How does a small protein grip the exposed edge of a β-strand, where backbone groups and nearby charged side chains already have water for a partner? That is the problem at this site on the host attachment protein from Dyella. All structures and binding effects here are computed, not measured, and may be mistaken.

The target, possibly one domain of the full protein, is: MTHSTWVLITDAARARLFEISAQDGMAEVACFSSPARRTVTPDHDFNDRLPRTQDSRSSHRHAIQPHTTVREKAEQQFARTVADELESGAERKQYDHLILVAPPRFLGVLREQLPETLSRRVVGEIQHDLVSASTQELNERLREAFPREFRHGPS

The starting minibinder, 94 residues long, is: SSEDLRELEVESRDADNRLELTLRFAGKPAARGLSSELMDELARQFPGSSILFRLDGGRITFTLTPGDDEDEDEDREELRERIIEIILRFLEAQ

Predicted starting complex, target first:
């Protein structure tokens, strides 16, 4: 019995979803883009370092850290959108194995959005931002890292 | 790939704050037509919007969700036509 593998290549703003087959190699099946403007103005200064939460803000420490919360919420929302697509594909039996390619921080955010049933499908991860890589470069790197997923026949 | 676009059917659906376009081809799907360049172009043309692009069989589904604060563009027909034009122009260049 053969298996189908999906590869998600993503960062916090863009995602590219591929299906791997022995016959065609990598075929793109979906793309996502998150709007940058949902994270508020670009001049927004979080000041999240030395003077951290002791600026002239209110005494409610949890309420004072909404800048980090806004960015985290936007990233979680994008990860949720991507996870929903992965769940839909799994429900339609379009893949058995999943490979995640993302920078380390966003990979953690994404893994938190995945239910246990999807997490068990993950057969590998690459902790790099490869969203802008060409399809040829992706194909070469993935064949080297996960050769079993490109083979025809039993997994 | 021009021949694959010869029998193109387009359906659109407005649902609340979303524009969904379904493009169906009579021939084989243009799976290799999706690329980071097309997504980059769409993201550049619609910077305030969330974009989802799916290929399912001989069908391409495009979903655009406008940003909450920027939706003063009332002409959904022009938006739909522009999105279709961008997608078709890119696919024809394949």

The binder lays its third strand along that edge, with Ile51, Phe53 and Leu55 forming backbone hydrogen bonds to target Ser33, Cys31 and Val29, respectively. Its first helix lies alongside. Each step makes replacements in the parent, the best binder so far.

What happens with Arg54→Gln in the third strand, plus Arg32→Leu and Glu70→Asn in loops? The variant underperforms in silico. In the parent, Arg54 lies against target Glu85 and forms a salt bridge with it, while neither loop residue has a lasting contact. Losing that charge pair is a plausible cause, but the variant cannot be placed reliably on the target, so its contacts are unknown.

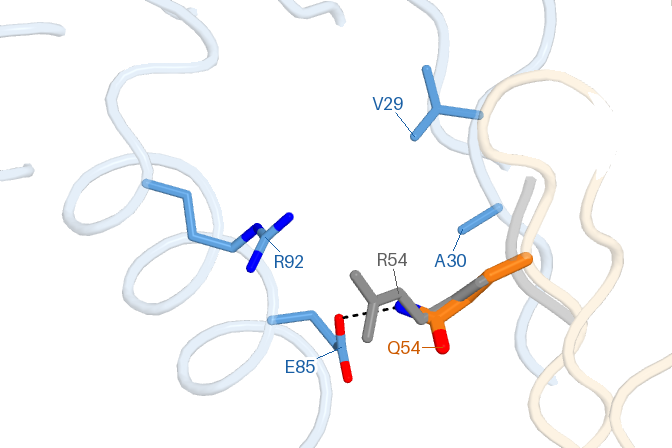
Arg54→Gln is shown with the old side chain gray, the new one orange, and target Val29, Ala30, Glu85 and Arg92 blue. Dashes in these pictures mark polar contacts in a single prediction; the text goes by what most predictions agree on, which may be fewer bonds.

How does Arg54→Glu fare alongside Glu70→Trp and, in the first helix, Leu34→Arg? Computed binding goes down, and the bound arrangement is again uncertain. Glutamate would face the like charge of target Glu85, and any attraction to nearby target Arg92 appears not to compensate. Binder Leu34, which rests against target Glu28, is also replaced, so the blame cannot be assigned.

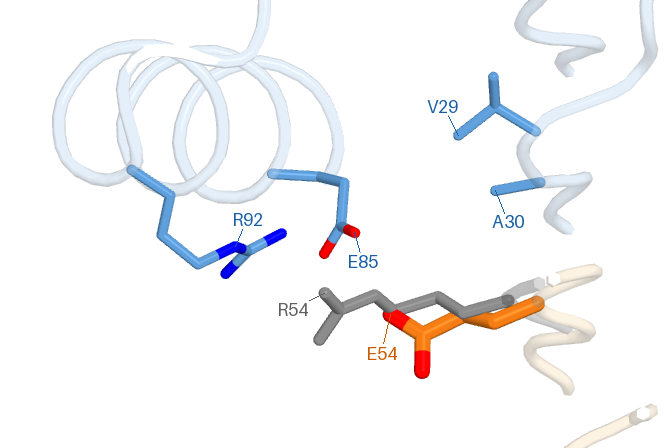
Arg54→Glu is shown with target Val29, Ala30, Glu85 and Arg92.

What about Leu52→Val and Asp56→Met, both in the third strand? The pair is predicted to be about neutral, and the parent stays. The smaller valine still meets target Phe32, while methionine gives up only a marginal contact with target Gln94. Elsewhere, binder Ser35 gains a hydrogen bond to target Glu28, perhaps offsetting the packing lost by binder Leu34 and Met39.

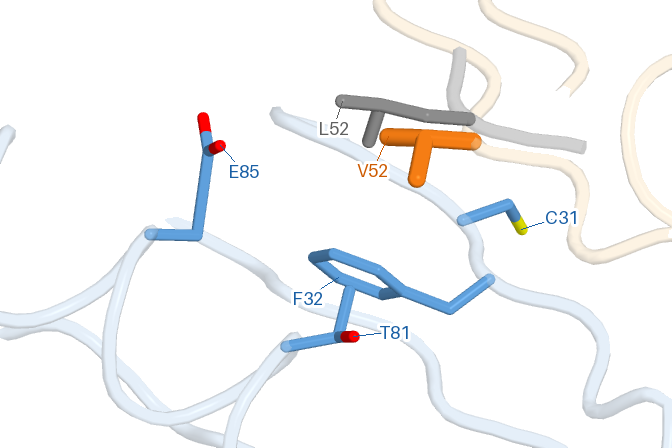
Leu52→Val appears beside target Cys31, Phe32, Thr81 and Glu85.

What do two aromatic replacements, Arg54→Phe and Glu70→Tyr, do? They are predicted to be deleterious, and no dependable complex emerges. Phenylalanine offers bulk but cannot reproduce arginine's salt bridge to target Glu85. That loss fits all three setbacks so far, although each also replaces binder Glu70.

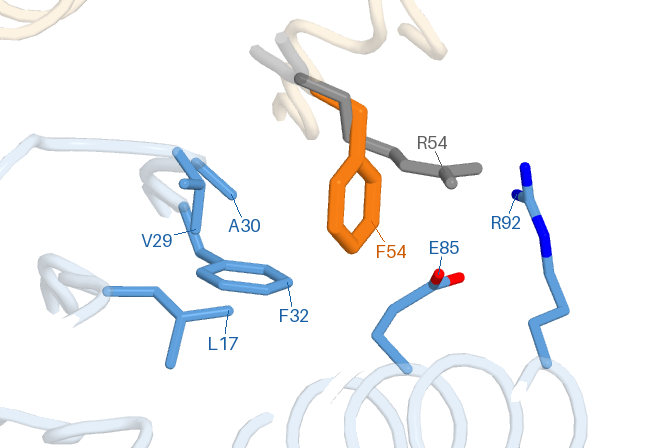
Arg54→Phe is drawn among target residues including Phe32, Glu85 and Arg92.

How do Leu34→His and Leu52→Ile compare with the parent? Computed binding is essentially unchanged, and neither is kept. Isoleucine, branched closer to the backbone than leucine, reaches target Thr81 as well as Phe32. However, histidine loses the contact with target Glu28, and binder Met39 leaves target Arg14, so gains and losses may cancel.

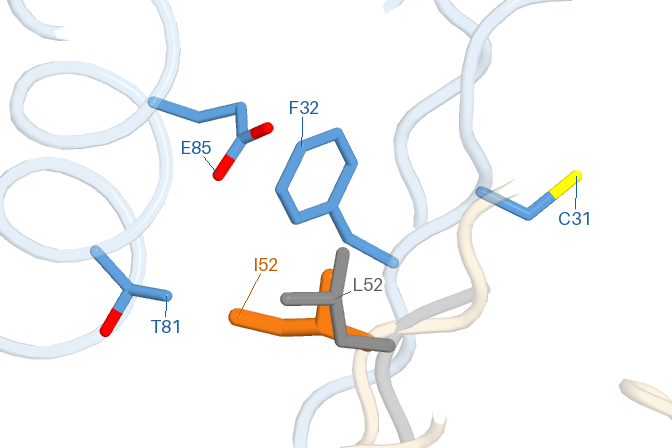
Leu52→Ile is shown with target Cys31, Phe32, Thr81 and Glu85.

What follows from Ser50→Glu and Phe53→Val in the third strand? This design outperforms in silico and becomes the parent. Where serine only grazes target Ser33 and Pro35, the longer glutamate lies against target Pro35 and Thr81 and hydrogen-bonds to the latter. Valine keeps the backbone bond to target Cys31 but loses the ring's packing there. The binder shifts, separating its Leu34 from target Glu28 and its Met39 from target Arg14. Glutamate's reach is an appealing explanation, but neither replacement is tested alone.

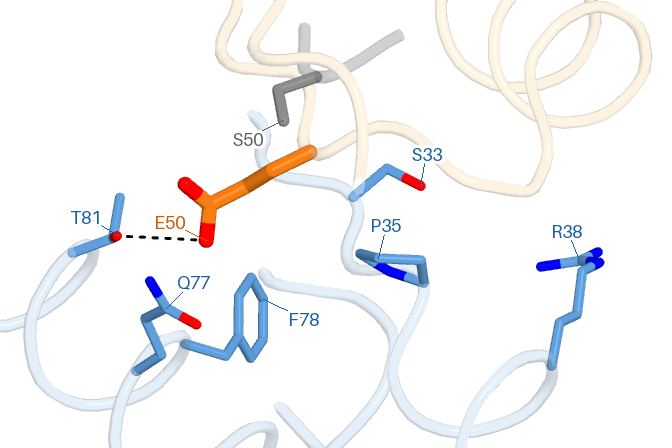
Ser50→Glu is drawn with target residues including Ser33, Pro35 and Thr81.

What if this parent receives Arg32→Pro, Met39→Ala and Leu52→Ile? It becomes more likely to bind, by the model, and all three are carried forward. In the helix, methionine spans target Cys31, Phe32 and Ser33, whereas alanine touches only Cys31. Isoleucine again adds target Thr81, and the loop proline just brushes target Glu28. Meanwhile, the backbone of binder Gly33, Leu34 and Ser35 gains hydrogen bonds to that glutamate. A helix's first turn has unpaired NH groups that suit a carboxylate, and a smaller side chain or stiffer loop may let them approach.

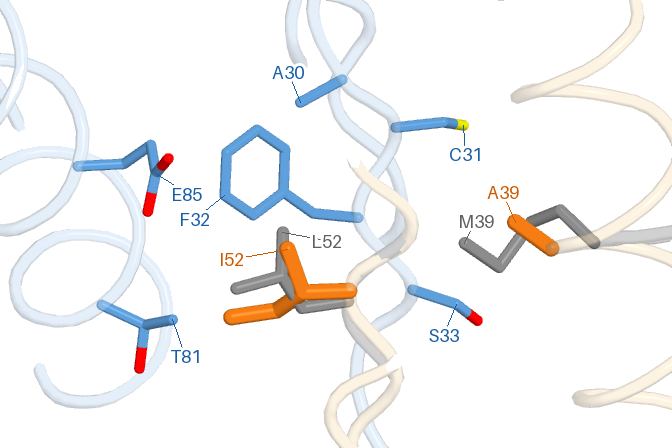
Leu52→Ile and Met39→Ala appear with target residues including Cys31, Phe32, Ser33 and Thr81.

What does Ser35→Gly, near the start of that helix, do alone? It is predicted to be beneficial and joins the parent. Serine bonds to target Glu28 through both side chain and backbone, and glycine retains only the backbone bond. Binder Ser36 now bonds to the glutamate through its backbone, while binder Gly33 lets go. Removing the side chain may seat the carboxylate better against the helix end.

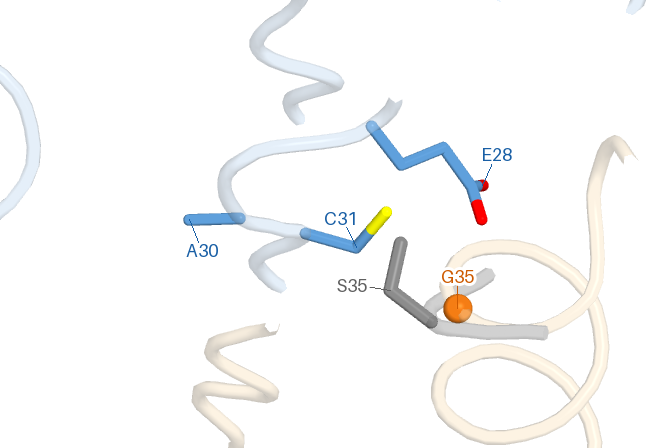
Ser35→Gly is shown with target Glu28, Ala30 and Cys31.

What about Ser49→Ala, early in the third strand? It is predicted to be roughly neutral and is not adopted. Either residue only skims target Ser33, Ser34 and Pro35, suggesting that the hydroxyl contributes little.

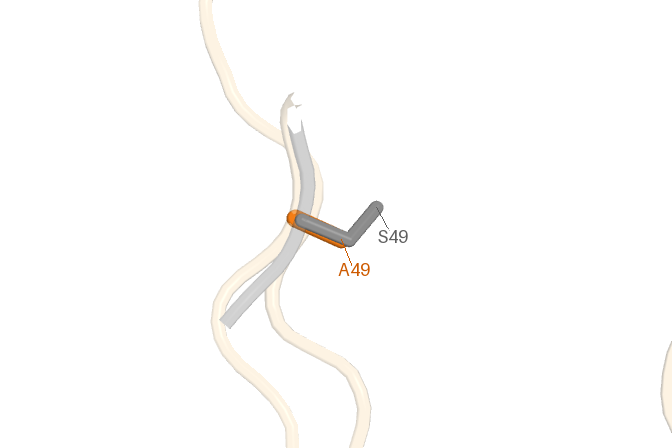
Ser49→Ala is shown with no target residue close enough to draw.

And if Ser49→Ala comes with Leu34→Phe and Glu37→Arg in the helix? Computed binding falls. Phenylalanine preserves the backbone bond to target Glu28, binder position 37 has no persistent contact before or after, and alanine remains peripheral. The contacts do not explain the decline.

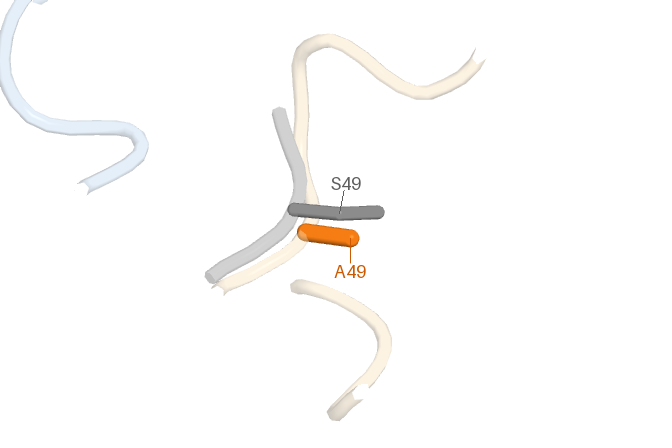
Ser49→Ala appears in this variant without any target residue in drawing range.

How does the binder respond to Gly33→Gln in the loop, with Ile51→His and Leu55→Val in the third strand? It underperforms in silico by a wide margin. Histidine keeps the backbone bond to target Ser33 and adds packing there. Valine, however, loses leucine's backbone bond to target Val29 and its contact with target Glu28. Glutamine lacks glycine's faint contacts, and binder Leu34 loses its bond to target Glu28. The strand end and helix start seem to loosen together.

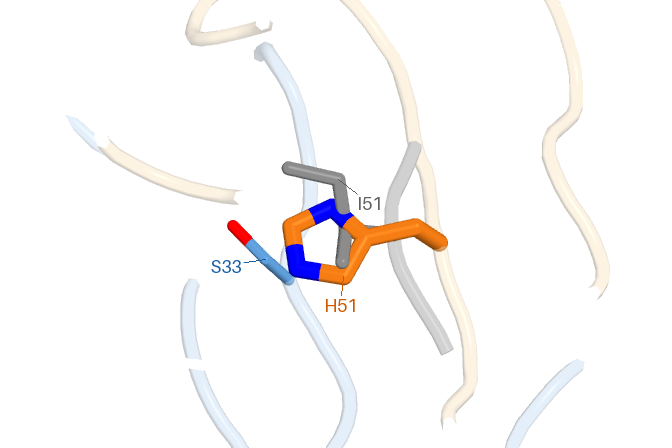
Ile51→His is shown beside target Ser33.

What comes of Leu34→Gln, Arg54→Gln and the reversal Ala39→Met? The design is less likely to bind, by the model. Methionine regains broad contact with target Arg14, Cys31, Phe32 and Ser33, but binder position 34 loses its backbone bond to target Glu28. At position 54, a hydrogen bond replaces the salt bridge and packing with target Glu85. These losses may outweigh the added contact.

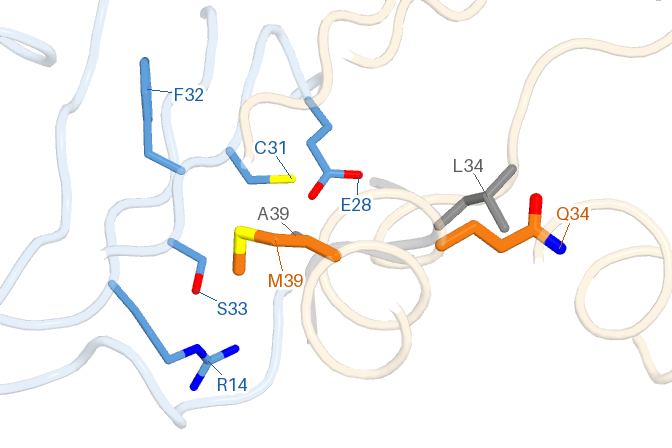
Ala39→Met and Leu34→Gln are drawn with target Arg14, Glu28, Cys31, Phe32 and Ser33.

How do Leu34→Phe and Ser49→Ala fare with binder Glu37 left alone? They are predicted to be deleterious. Phenylalanine keeps the backbone bond to target Glu28, and alanine gains one to target Arg38, but binder Pro47 loses its bond to target Ala36. Because Ser49→Ala alone is about neutral, suspicion falls on phenylalanine, whose ring may fit the helix start poorly.

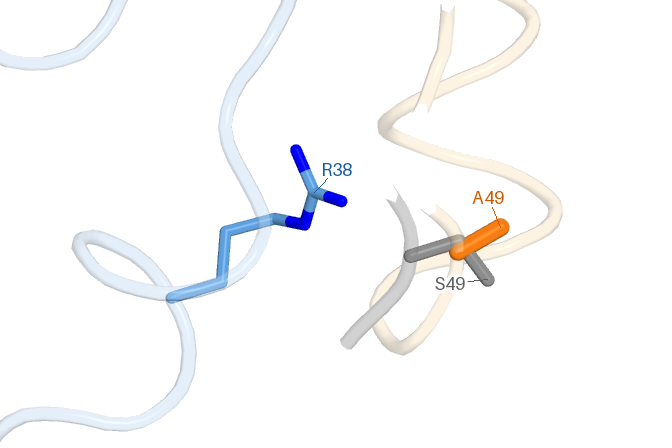
Ser49→Ala is shown with target Arg38.

What does a charge reversal in a loop, Asp71→Arg, do? Computed binding stays about level, and the parent is retained. Neither side chain steadily engages the target, which probably explains the indifference.

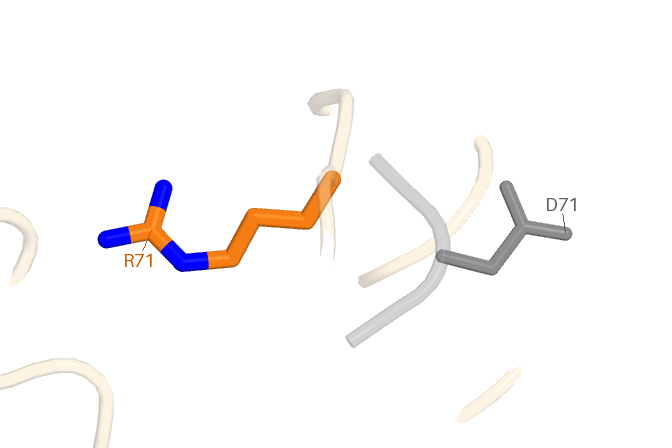
Asp71→Arg is shown with the old binder overlaid on the new pose and no target residue near enough to draw.

What about Pro47→Gly in a loop, with Ser49→Phe and Ile52→Val in the strand that follows? The variant roughly ties with the parent in silico and is set aside. Glycine preserves the backbone bond to target Ala36, and phenylalanine makes only glancing contact, as serine does. Valine holds target Phe32 but loses Thr81, suggesting that this extra reach is dispensable here.

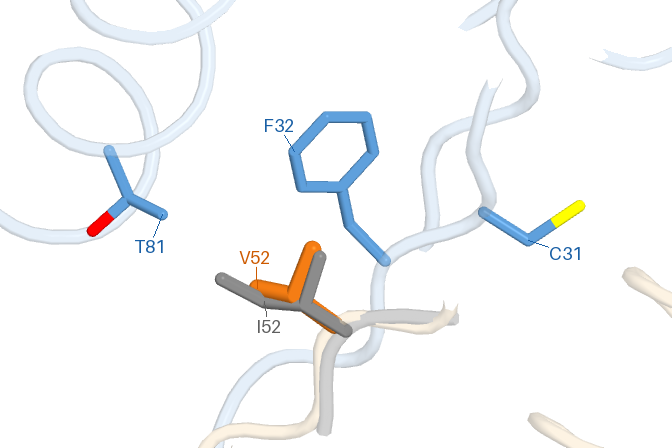
Ile52→Val appears with target Cys31, Phe32 and Thr81.

What results from Ala43→Gln in the helix, with Val53→Tyr and Arg54→Leu in the strand? Computed binding drops sharply, and the binder has no reliable placement. In the parent, Ala43 grazes target Ser33, Val53 pairs with target Cys31, and Arg54 bridges to target Glu85. Leucine cannot form that salt bridge, and the two enlarged side chains may crowd the interface, though their shares cannot be separated.

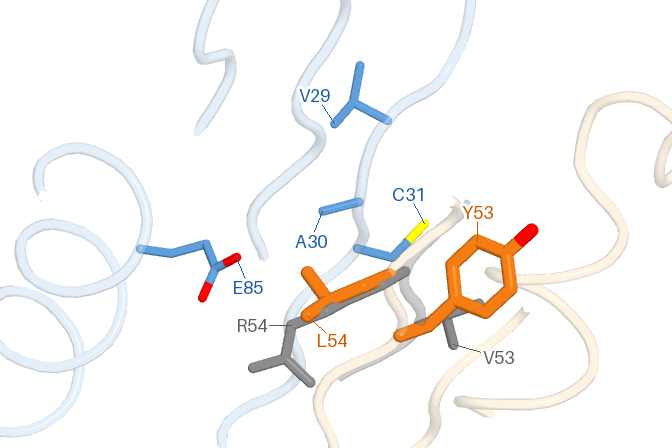
Val53→Tyr and Arg54→Leu are drawn with target Val29, Ala30, Cys31 and Glu85.

The best design overall carries Arg32→Pro, Ser35→Gly, Met39→Ala, Ser50→Glu, Leu52→Ile and Phe53→Val. It far outperforms the start in silico, and its interface is predicted with confidence.

Its sequence is: SSEDLRELEVESRDADNRLELTLRFAGKPAAPGLGSELADELARQFPGSEIIVRLDGGRITFTLTPGDDEDEDEDREELRERIIEIILRFLEAQ

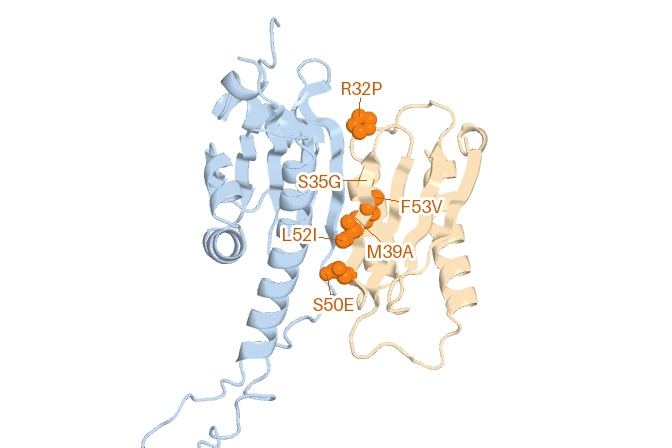
The whole final complex shows the target in pale blue and the binder in pale orange, with side chains that differ from the start as orange spheres.

The predictions favor a binder that pairs its backbone with the target's edge, joining binder positions 47, 51, 53 and 55 to target Ala36, Ser33, Cys31 and Val29. Along the binder's strand, they favor glutamate at 50 for target Pro35 and Thr81, a branched hydrophobic residue at 52 for target Phe32, and arginine at 54 for target Glu85. Valine suffices at 53, and leucine at 55 packs against target Glu28.

In the helix, they favor backbone bonds from positions 34 to 36 to target Glu28, with leucine at 34 and glycine at 35. Binder Ala39 sits against target Cys31, and binder Asp40 forms a salt bridge with target Arg14. The changes to avoid, judging from combined replacements, are removing binder Arg54, putting phenylalanine at 34, and disturbing the backbone bonds to target Glu28 and Val29.